The starting design was a 76-residue minibinder that rested its strands and loops against a Surface-adhesin protein E-like domain-containing protein from Cyanophyceae. All structures and binding outcomes described here were computed, not measured.

Target sequence: MQGLRDLRLRRLISTLGATTLFVGLLGGAGLSQDAWVRLLTDDDNEIWYVNPNSIQRNGPIRFFWVYRDASANRPILVERGRNAYGMTAYLSADCRSGAVRIRAAEFFDENSTLVTKLAPGDRGPAGNAFRGHPVAQAVARYVCDR

Starting design: MKKKLFAEVEDEDGVIASYLQQDPDDPNTVRVLLFPSLNTVDVLEFKLSEEELSKKKVTKEVEFKGKKLKVTIEKE

Computed backbone of the complex, before any changes:
């Protein structure tokens, strides 16, 4: 189990590093690969990582990348018969309210192949249920203390 | 002039965060990604008729995990 999770993380990091510098959100591929910090394991045994070097400030709002690694027993989502076990997401957190929004996300299978993605930006999924959730609270606390 | 589709999903407790995708190979198939929480994502798939796709607004009621959901799909 841990070996599979480590392999998924290594493959995801290699894929991100091998792709063209896609978004000016990260200054360089090497820095993003070395900066993933394990933040917590949630109640579903999913591991959440944050990239502290990706944190950008705009007033009380923080914009940053997270990586979510699913438990071995349950995929993050299933779409068209394909199971996702990893998620890279671009989030924003409002440090005044604790509100969190998903601005972009990519979902990967056990081989780090893309299953599906979204990039709604300012219209991305958000809500009061995010604000009260332990994962959202931990993520917001981490990025808002920086 | 193709307009994007958007979804709003509600249960008895209020709005559930969501994101609608159209199948790139079949525009009549839409998938709504539901985020009841930050660490939960569910996928609801619908087939819409051509008549439904021509409307500004379509409302569907579905049962999911023992709850009734009201799914509103709008053209914008």
């Amino acid at each position: 189990m841990q070996g599979l999770r480590d392999l998924r993380l290594r493959r995801l990091i290699s894929t991100l590093g091998a792709t063209t510098l896609f978004v000016g959100l990260l200054g360089g591929a090497g820095l993003s690969q070395d900066a993933w910090v394990r933040l917590l394991t949630d109640d579903d045994n999913e591991i959440w990582y944050v990239n502290p070097n990706s944190i950008q400030r705009n007033g009380p709002i923080r914009f940053f990348w997270v990586y979510r690694d699913a438990s071995a027993n349950r995929p993050i989502l299933v779409e068209r018969g394909r199971n996702a076990y990893g998620m890279t997401a671009y989030l924003s957190a409002d440090c005044r309210s604790g509100a969190v929004r998903i601005r972009a996300a990519e979902f990967f299978d056990e081989n780090s192949t893309l299953v599906t993605k979204l990039a709604p930006g300012d219209r991305g999924p958000a809500g009061n249920a995010f604000r009260g959730h332990p994962v959202a609270q931990a993520v917001a606390r981490y990025v808002c203390d920086r | 002039m193709k307009k994007k589709l958007f979804a709003e999903v509600e249960d008895e407790d209020g709005v559930i965060a969501s994101y609608l995708q159209q199948d790139p190979d079949d525009p009549n198939t839409v998938r709504v990604l539901l985020f009841p929480s930050l660490n939960t994502v569910d996928v609801l798939e619908f087939k819409l008729s051509e008549e439904e796709l021509s409307k500004k607004k379509v409302t569907k009621e579905v049962e999911f995990k023992g709850k009734k959901l009201k799914v509103t799909i709008e053209k914008e």

Binder Tyr19 lay against target Leu118 and Pro120, while binder Phe35 and Leu38 covered a hydrophobic patch around target Ile102 and Phe130. Among the polar contacts, binder Gln21 hydrogen-bonded to target Thr116, and binder Asp23 paired with target Arg80. Each step made substitutions in the best binder so far, the incumbent.

The first step flagged Y19H with F35L as probably far looser in binding than the starting design, which stayed. The variant could not be placed reliably on the target. Both aromatic side chains had shrunk, so lost hydrophobic coverage was a plausible cause, though neither substitution was tested alone.

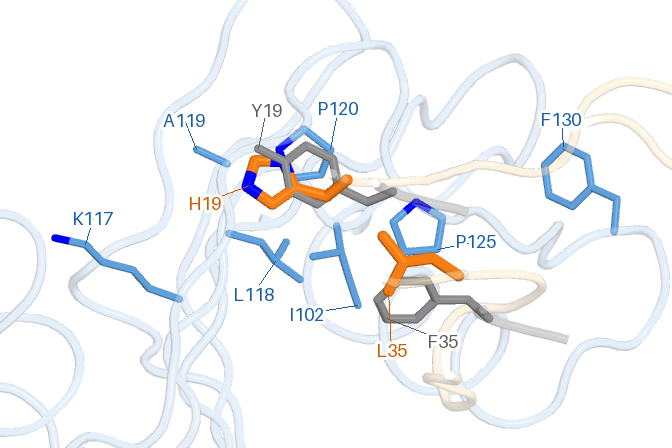
Y19H and F35L near target Leu118, Pro120 and Phe130, with old side chains gray, new ones orange and target residues blue. Here and below, any dashes link polar atoms that lie close in one sampled model; the text goes by what most predictions agree on, which may be fewer bonds.

The predicted affinity of the A17P, L38V variant rose above the incumbent's, and both substitutions were kept. Binder Pro17 retained alanine's contacts with target Pro125 and Ala126 but left Phe130. Binder Val38 gave up target Val100 and Ile102 and sat against Phe130, His133 and Val135. Proline may have stiffened its loop, but the contacts alone did not explain the gain.

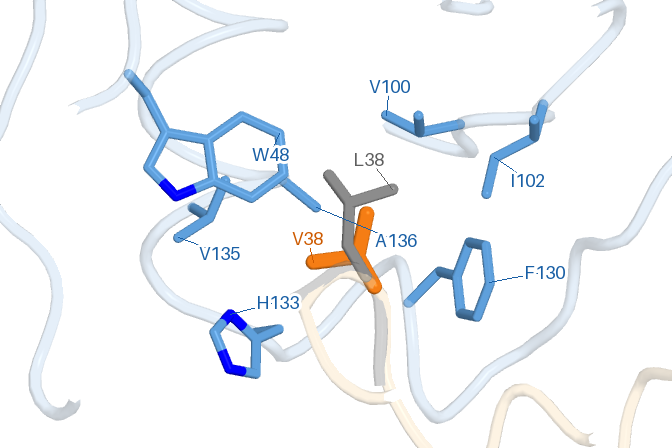
L38V among target Val100, Ile102, Phe130, His133 and Val135.

The modelled grip of the P17R, Y19G, F35A variant loosened sharply, and it was discarded. No dependable binding position emerged. Glycine and alanine removed the rings that had covered target Ile102, Leu118, Pro120 and Phe130, while arginine put a bulky charge at a nonpolar contact. Any of these could have been costly.

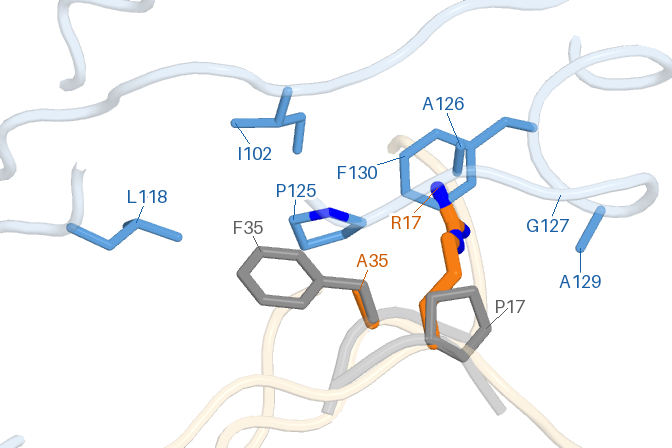
P17R and F35A overlaid on the earlier pose, beside target Ile102, Pro125, Ala126 and Phe130.

With S18F and Y19N, affinity was expected to decrease greatly, so the incumbent stood. Binder Ser18 had only grazed target Pro125, and where the new side chains would sit was uncertain. A short, polar asparagine was probably a poor replacement for a ring lying on target Leu118 and Pro120.

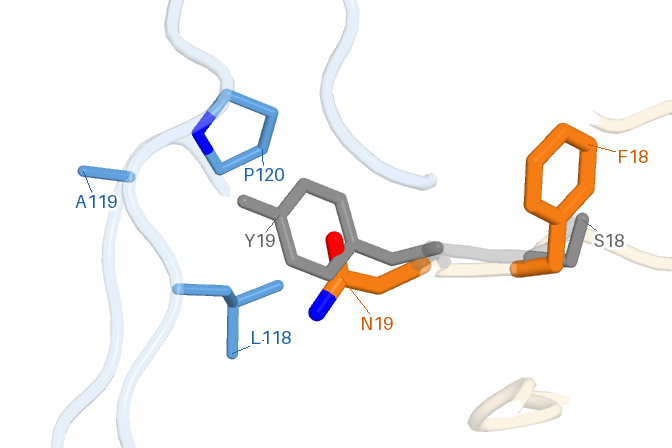
S18F and Y19N overlaid on the earlier pose, near target Leu118, Ala119 and Pro120.

Predicted binding with P17S and F35L worsened greatly, and the pair was dropped. The variant had no trustworthy placement. In the incumbent, binder Phe35 spanned target Ile102, Leu118, Pro125 and Phe130. Leucine is hydrophobic but lacks that broad, flat face, and serine may also have made its loop more flexible.

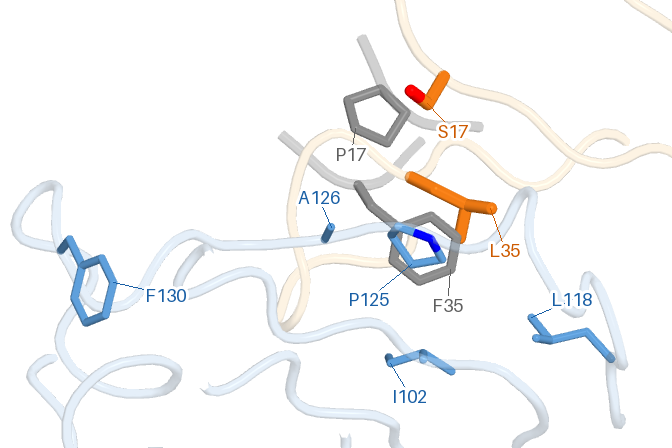
P17S and F35L with target Ile102, Leu118, Pro125 and Phe130.

The next step flagged F6L with P24Q as probably indistinguishable from the incumbent, and neither was adopted. Binder Phe6 and Pro24 had merely brushed target Arg123 and Arg80, respectively, and their replacements made no lasting contact. Binder Arg31 gained a salt bridge to target Glu79 without evident net benefit.

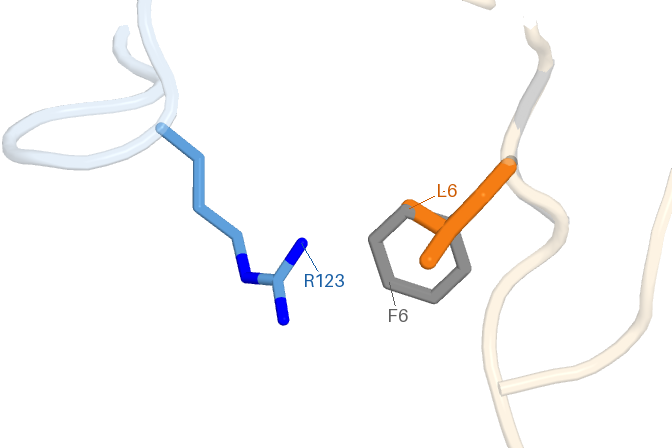
F6L beside target Arg123.

The computed affinity of the Q21I, V43P variant sank far below that of the incumbent, which remained. Its position on the target was unresolved. Isoleucine could not supply the hydrogen bonds that binder Gln21 had made to target Thr116 and the Lys117 backbone. Proline, which lacks a backbone amide hydrogen, may also have disrupted the binder's fourth strand.

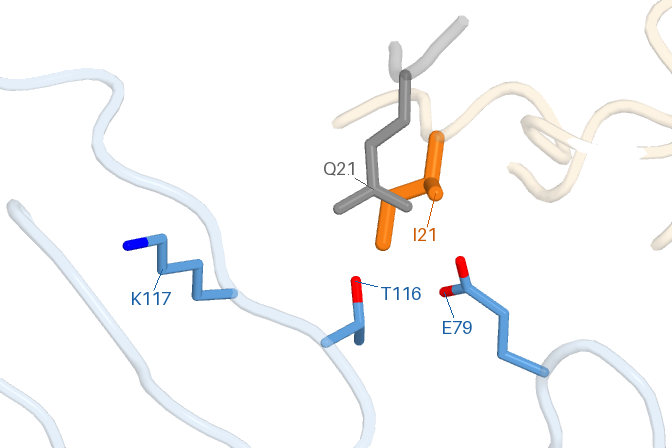
Q21I near target Glu79, Thr116 and Lys117.

The predicted grip of the D25Y, P36I variant slackened severely, and it was set aside. No convincing complex was found. Tyrosine removed the charge through which binder Asp25 had paired with target Arg80. Binder Pro36 had scarcely met target Ala129, but it may have shaped the loop carrying its neighbor Phe35.

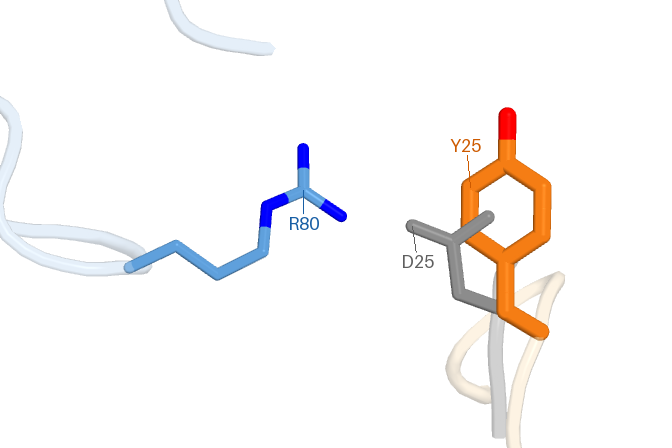
D25Y beside target Arg80.

With D23N and L33I, affinity was predicted to fall steeply, leaving the incumbent in place. The new contacts could not be established. Asparagine resembles aspartate in shape but is neutral, so it could not preserve binder Asp23's salt bridge to target Arg80. Binder Leu33 had only skimmed the target, although an effect of isoleucine's different branching could not be excluded.

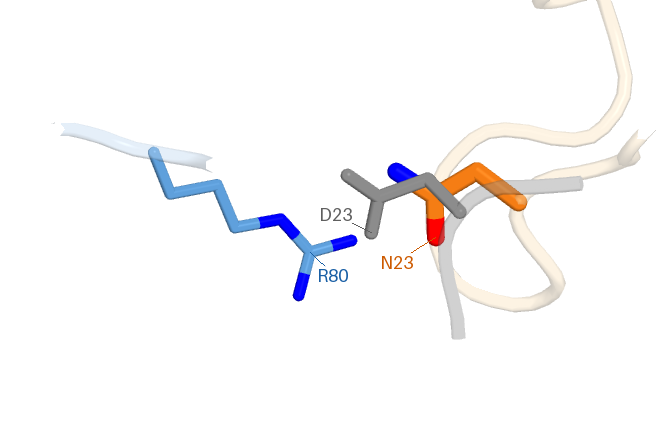
D23N beside target Arg80.

Modelled binding with R31E and V38A became far worse, and neither was retained. Binder Arg31 had lain against target Glu79 and Arg80, so reversing its charge may have traded repulsion from Arg80 for repulsion from Glu79. Alanine offered less surface to target Phe130, His133 and Val135. Without a reliable placement, both explanations stayed tentative.

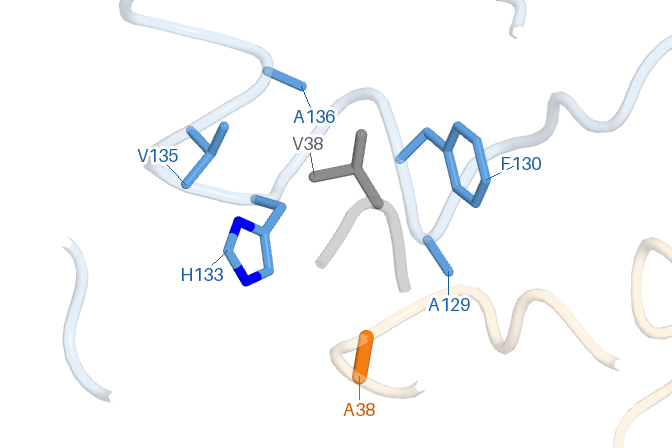
V38A overlaid on the earlier pose, near target Phe130, His133 and Val135.

F35S with S37R was flagged as probably much looser than the incumbent and was rejected. The variant found no clear seat on the target. A small polar serine in place of binder Phe35 likely left the hydrophobic patch uncovered, and arginine may have crowded target Ala129, Phe130 and His133.

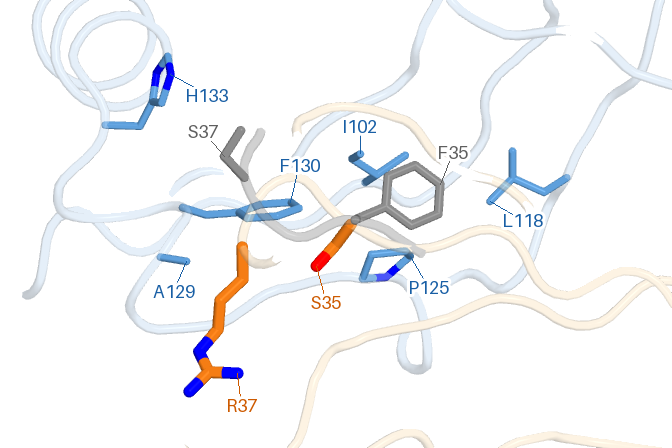
F35S and S37R overlaid on the earlier pose, with target Ile102, Ala129, Phe130 and His133.

The predicted affinity of the S37N, N39S variant climbed, making it the new incumbent. Binder Asn37 settled against target His133, which serine had only brushed. Binder Ser39 lost a hydrogen bond to target Asp42 but kept those to His133 and the Arg68 backbone, along with contact with Trp48. Together the two may have fitted better around His133, even as binder Val41 left target Ile76.

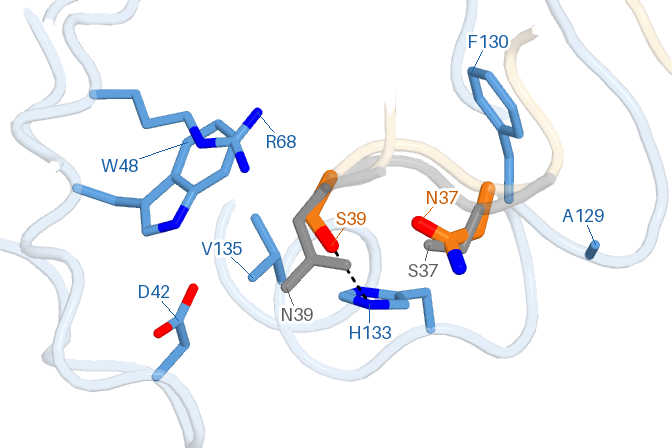
S37N and N39S among target Asp42, Trp48, Arg68 and His133.

The computed grip of the F6K, V38I, K56G variant tightened, and all three were carried forward. Binder Ile38 met the same target residues as valine had, Phe130, His133, Val135 and Ala136, perhaps filling the space better with its extra carbon. Binder Lys6 and Gly56 made no persistent contact. Elsewhere, binder Glu76 gained a salt bridge to target Arg123 and binder Ser39 parted from target Trp48, so the gain could not be assigned to isoleucine alone.

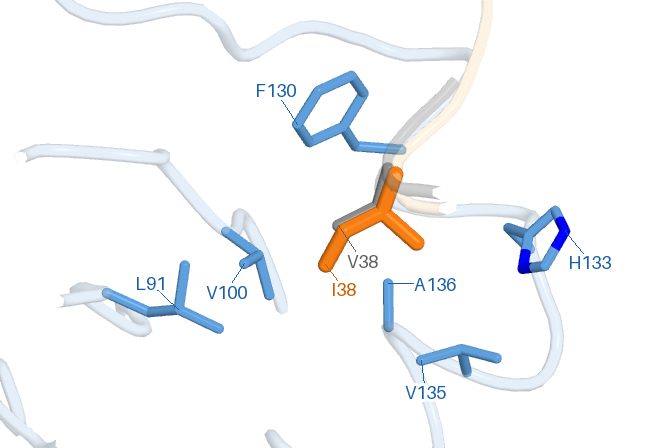
V38I against target Phe130, His133, Val135 and Ala136.

With K6F and L33F, affinity was expected to decrease, and the incumbent was kept. The restored binder Phe6 found no stable partner, while binder Phe33 pressed against target Leu77, Thr116 and Leu118. However, binder Gln21 lost its hydrogen bond to target Thr116, and binder Asp25 its salt bridge to target Arg80. The added packing apparently did not repay these polar losses.

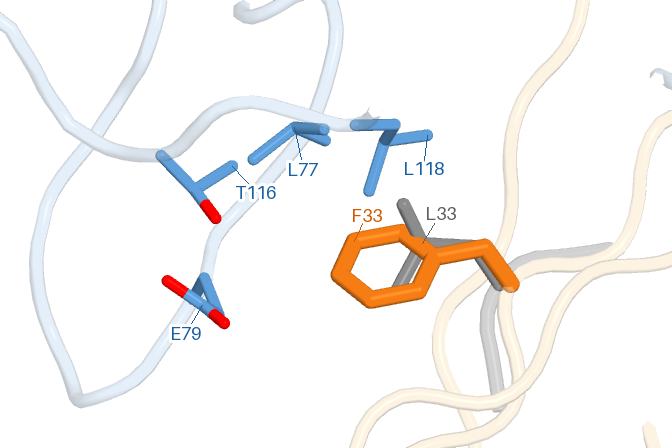
L33F among target Leu77, Glu79, Thr116 and Leu118.

Predicted binding with Y19E, L33M and V43A deteriorated greatly, and none was kept. Binder Glu19 still touched target Leu118 and hydrogen-bonded to the Ala119 backbone, but lost Pro120. Binder Met33 also met Leu118, while binder Ala43 had no regular contact. Binder Phe35 shifted from target Ile102 and Phe130 toward Pro120 and Gly124, suggesting that the new contacts came at the price of a displaced hydrophobic anchor.

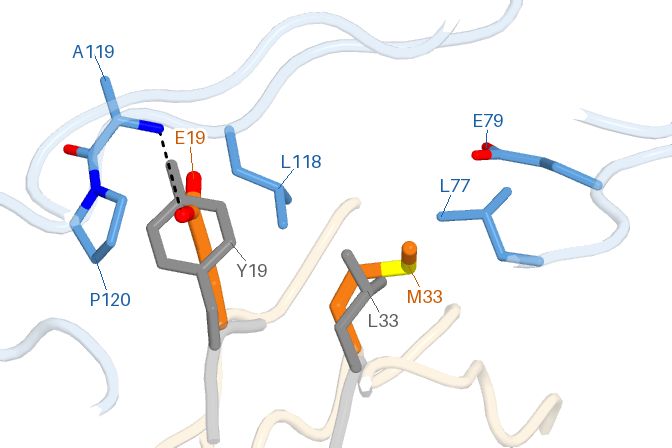
Y19E and L33M near target Leu118, Ala119 and Pro120.

The affinity of the K2E, V41I, K75A variant was predicted to stay level, so the incumbent remained. Binder Ile41 lay on target Leu77 and Phe107 just as valine had, and binder positions 2 and 75 made no sustained contact before or after. Binder Phe35 lost touch with target Leu118 at no apparent net cost.

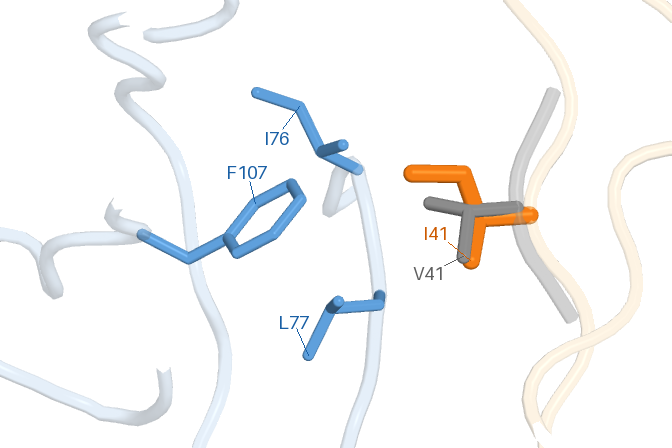
V41I beside target Ile76, Leu77 and Phe107.

The best design overall came from the thirteenth step and carried F6K, A17P, S37N, L38I, N39S and K56G relative to the start. It was predicted to bind far better than the starting design, with a confidently modelled interface.

Final design: MKKKLKAEVEDEDGVIPSYLQQDPDDPNTVRVLLFPNISTVDVLEFKLSEEELSKGKVTKEVEFKGKKLKVTIEKE

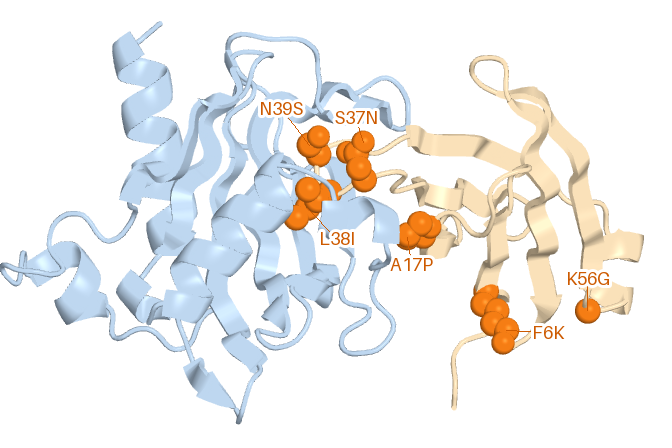
The final complex, with the target pale blue, the binder pale orange and side chains that differ from the start as orange spheres.

Against this target, the predictions favored aromatic side chains at binder positions 19 and 35: tyrosine over target Leu118 and Pro120, and phenylalanine across Ile102, Leu118, Pro125 and Phe130. Around them, the preferred binder had Pro17 on target Pro125 and Ala126, a branched hydrophobic Ile38 against target Phe130 and Val135, and compact polar residues at 37 and 39 around target His133. Either valine or isoleucine served at binder position 41. The favored polar links ran from binder Gln21 to target Thr116 and Lys117, from the binder's Asp23 and Asp25 loop to target Arg80, and from binder Glu76 to target Arg123.

The predictions disfavored variants that replaced either aromatic anchor, removed Gln21 or either aspartate, combined a charge reversal at 31 with alanine at 38, or put a bulky ring at 33. Because every step combined substitutions, these preferences at single positions remained inferences.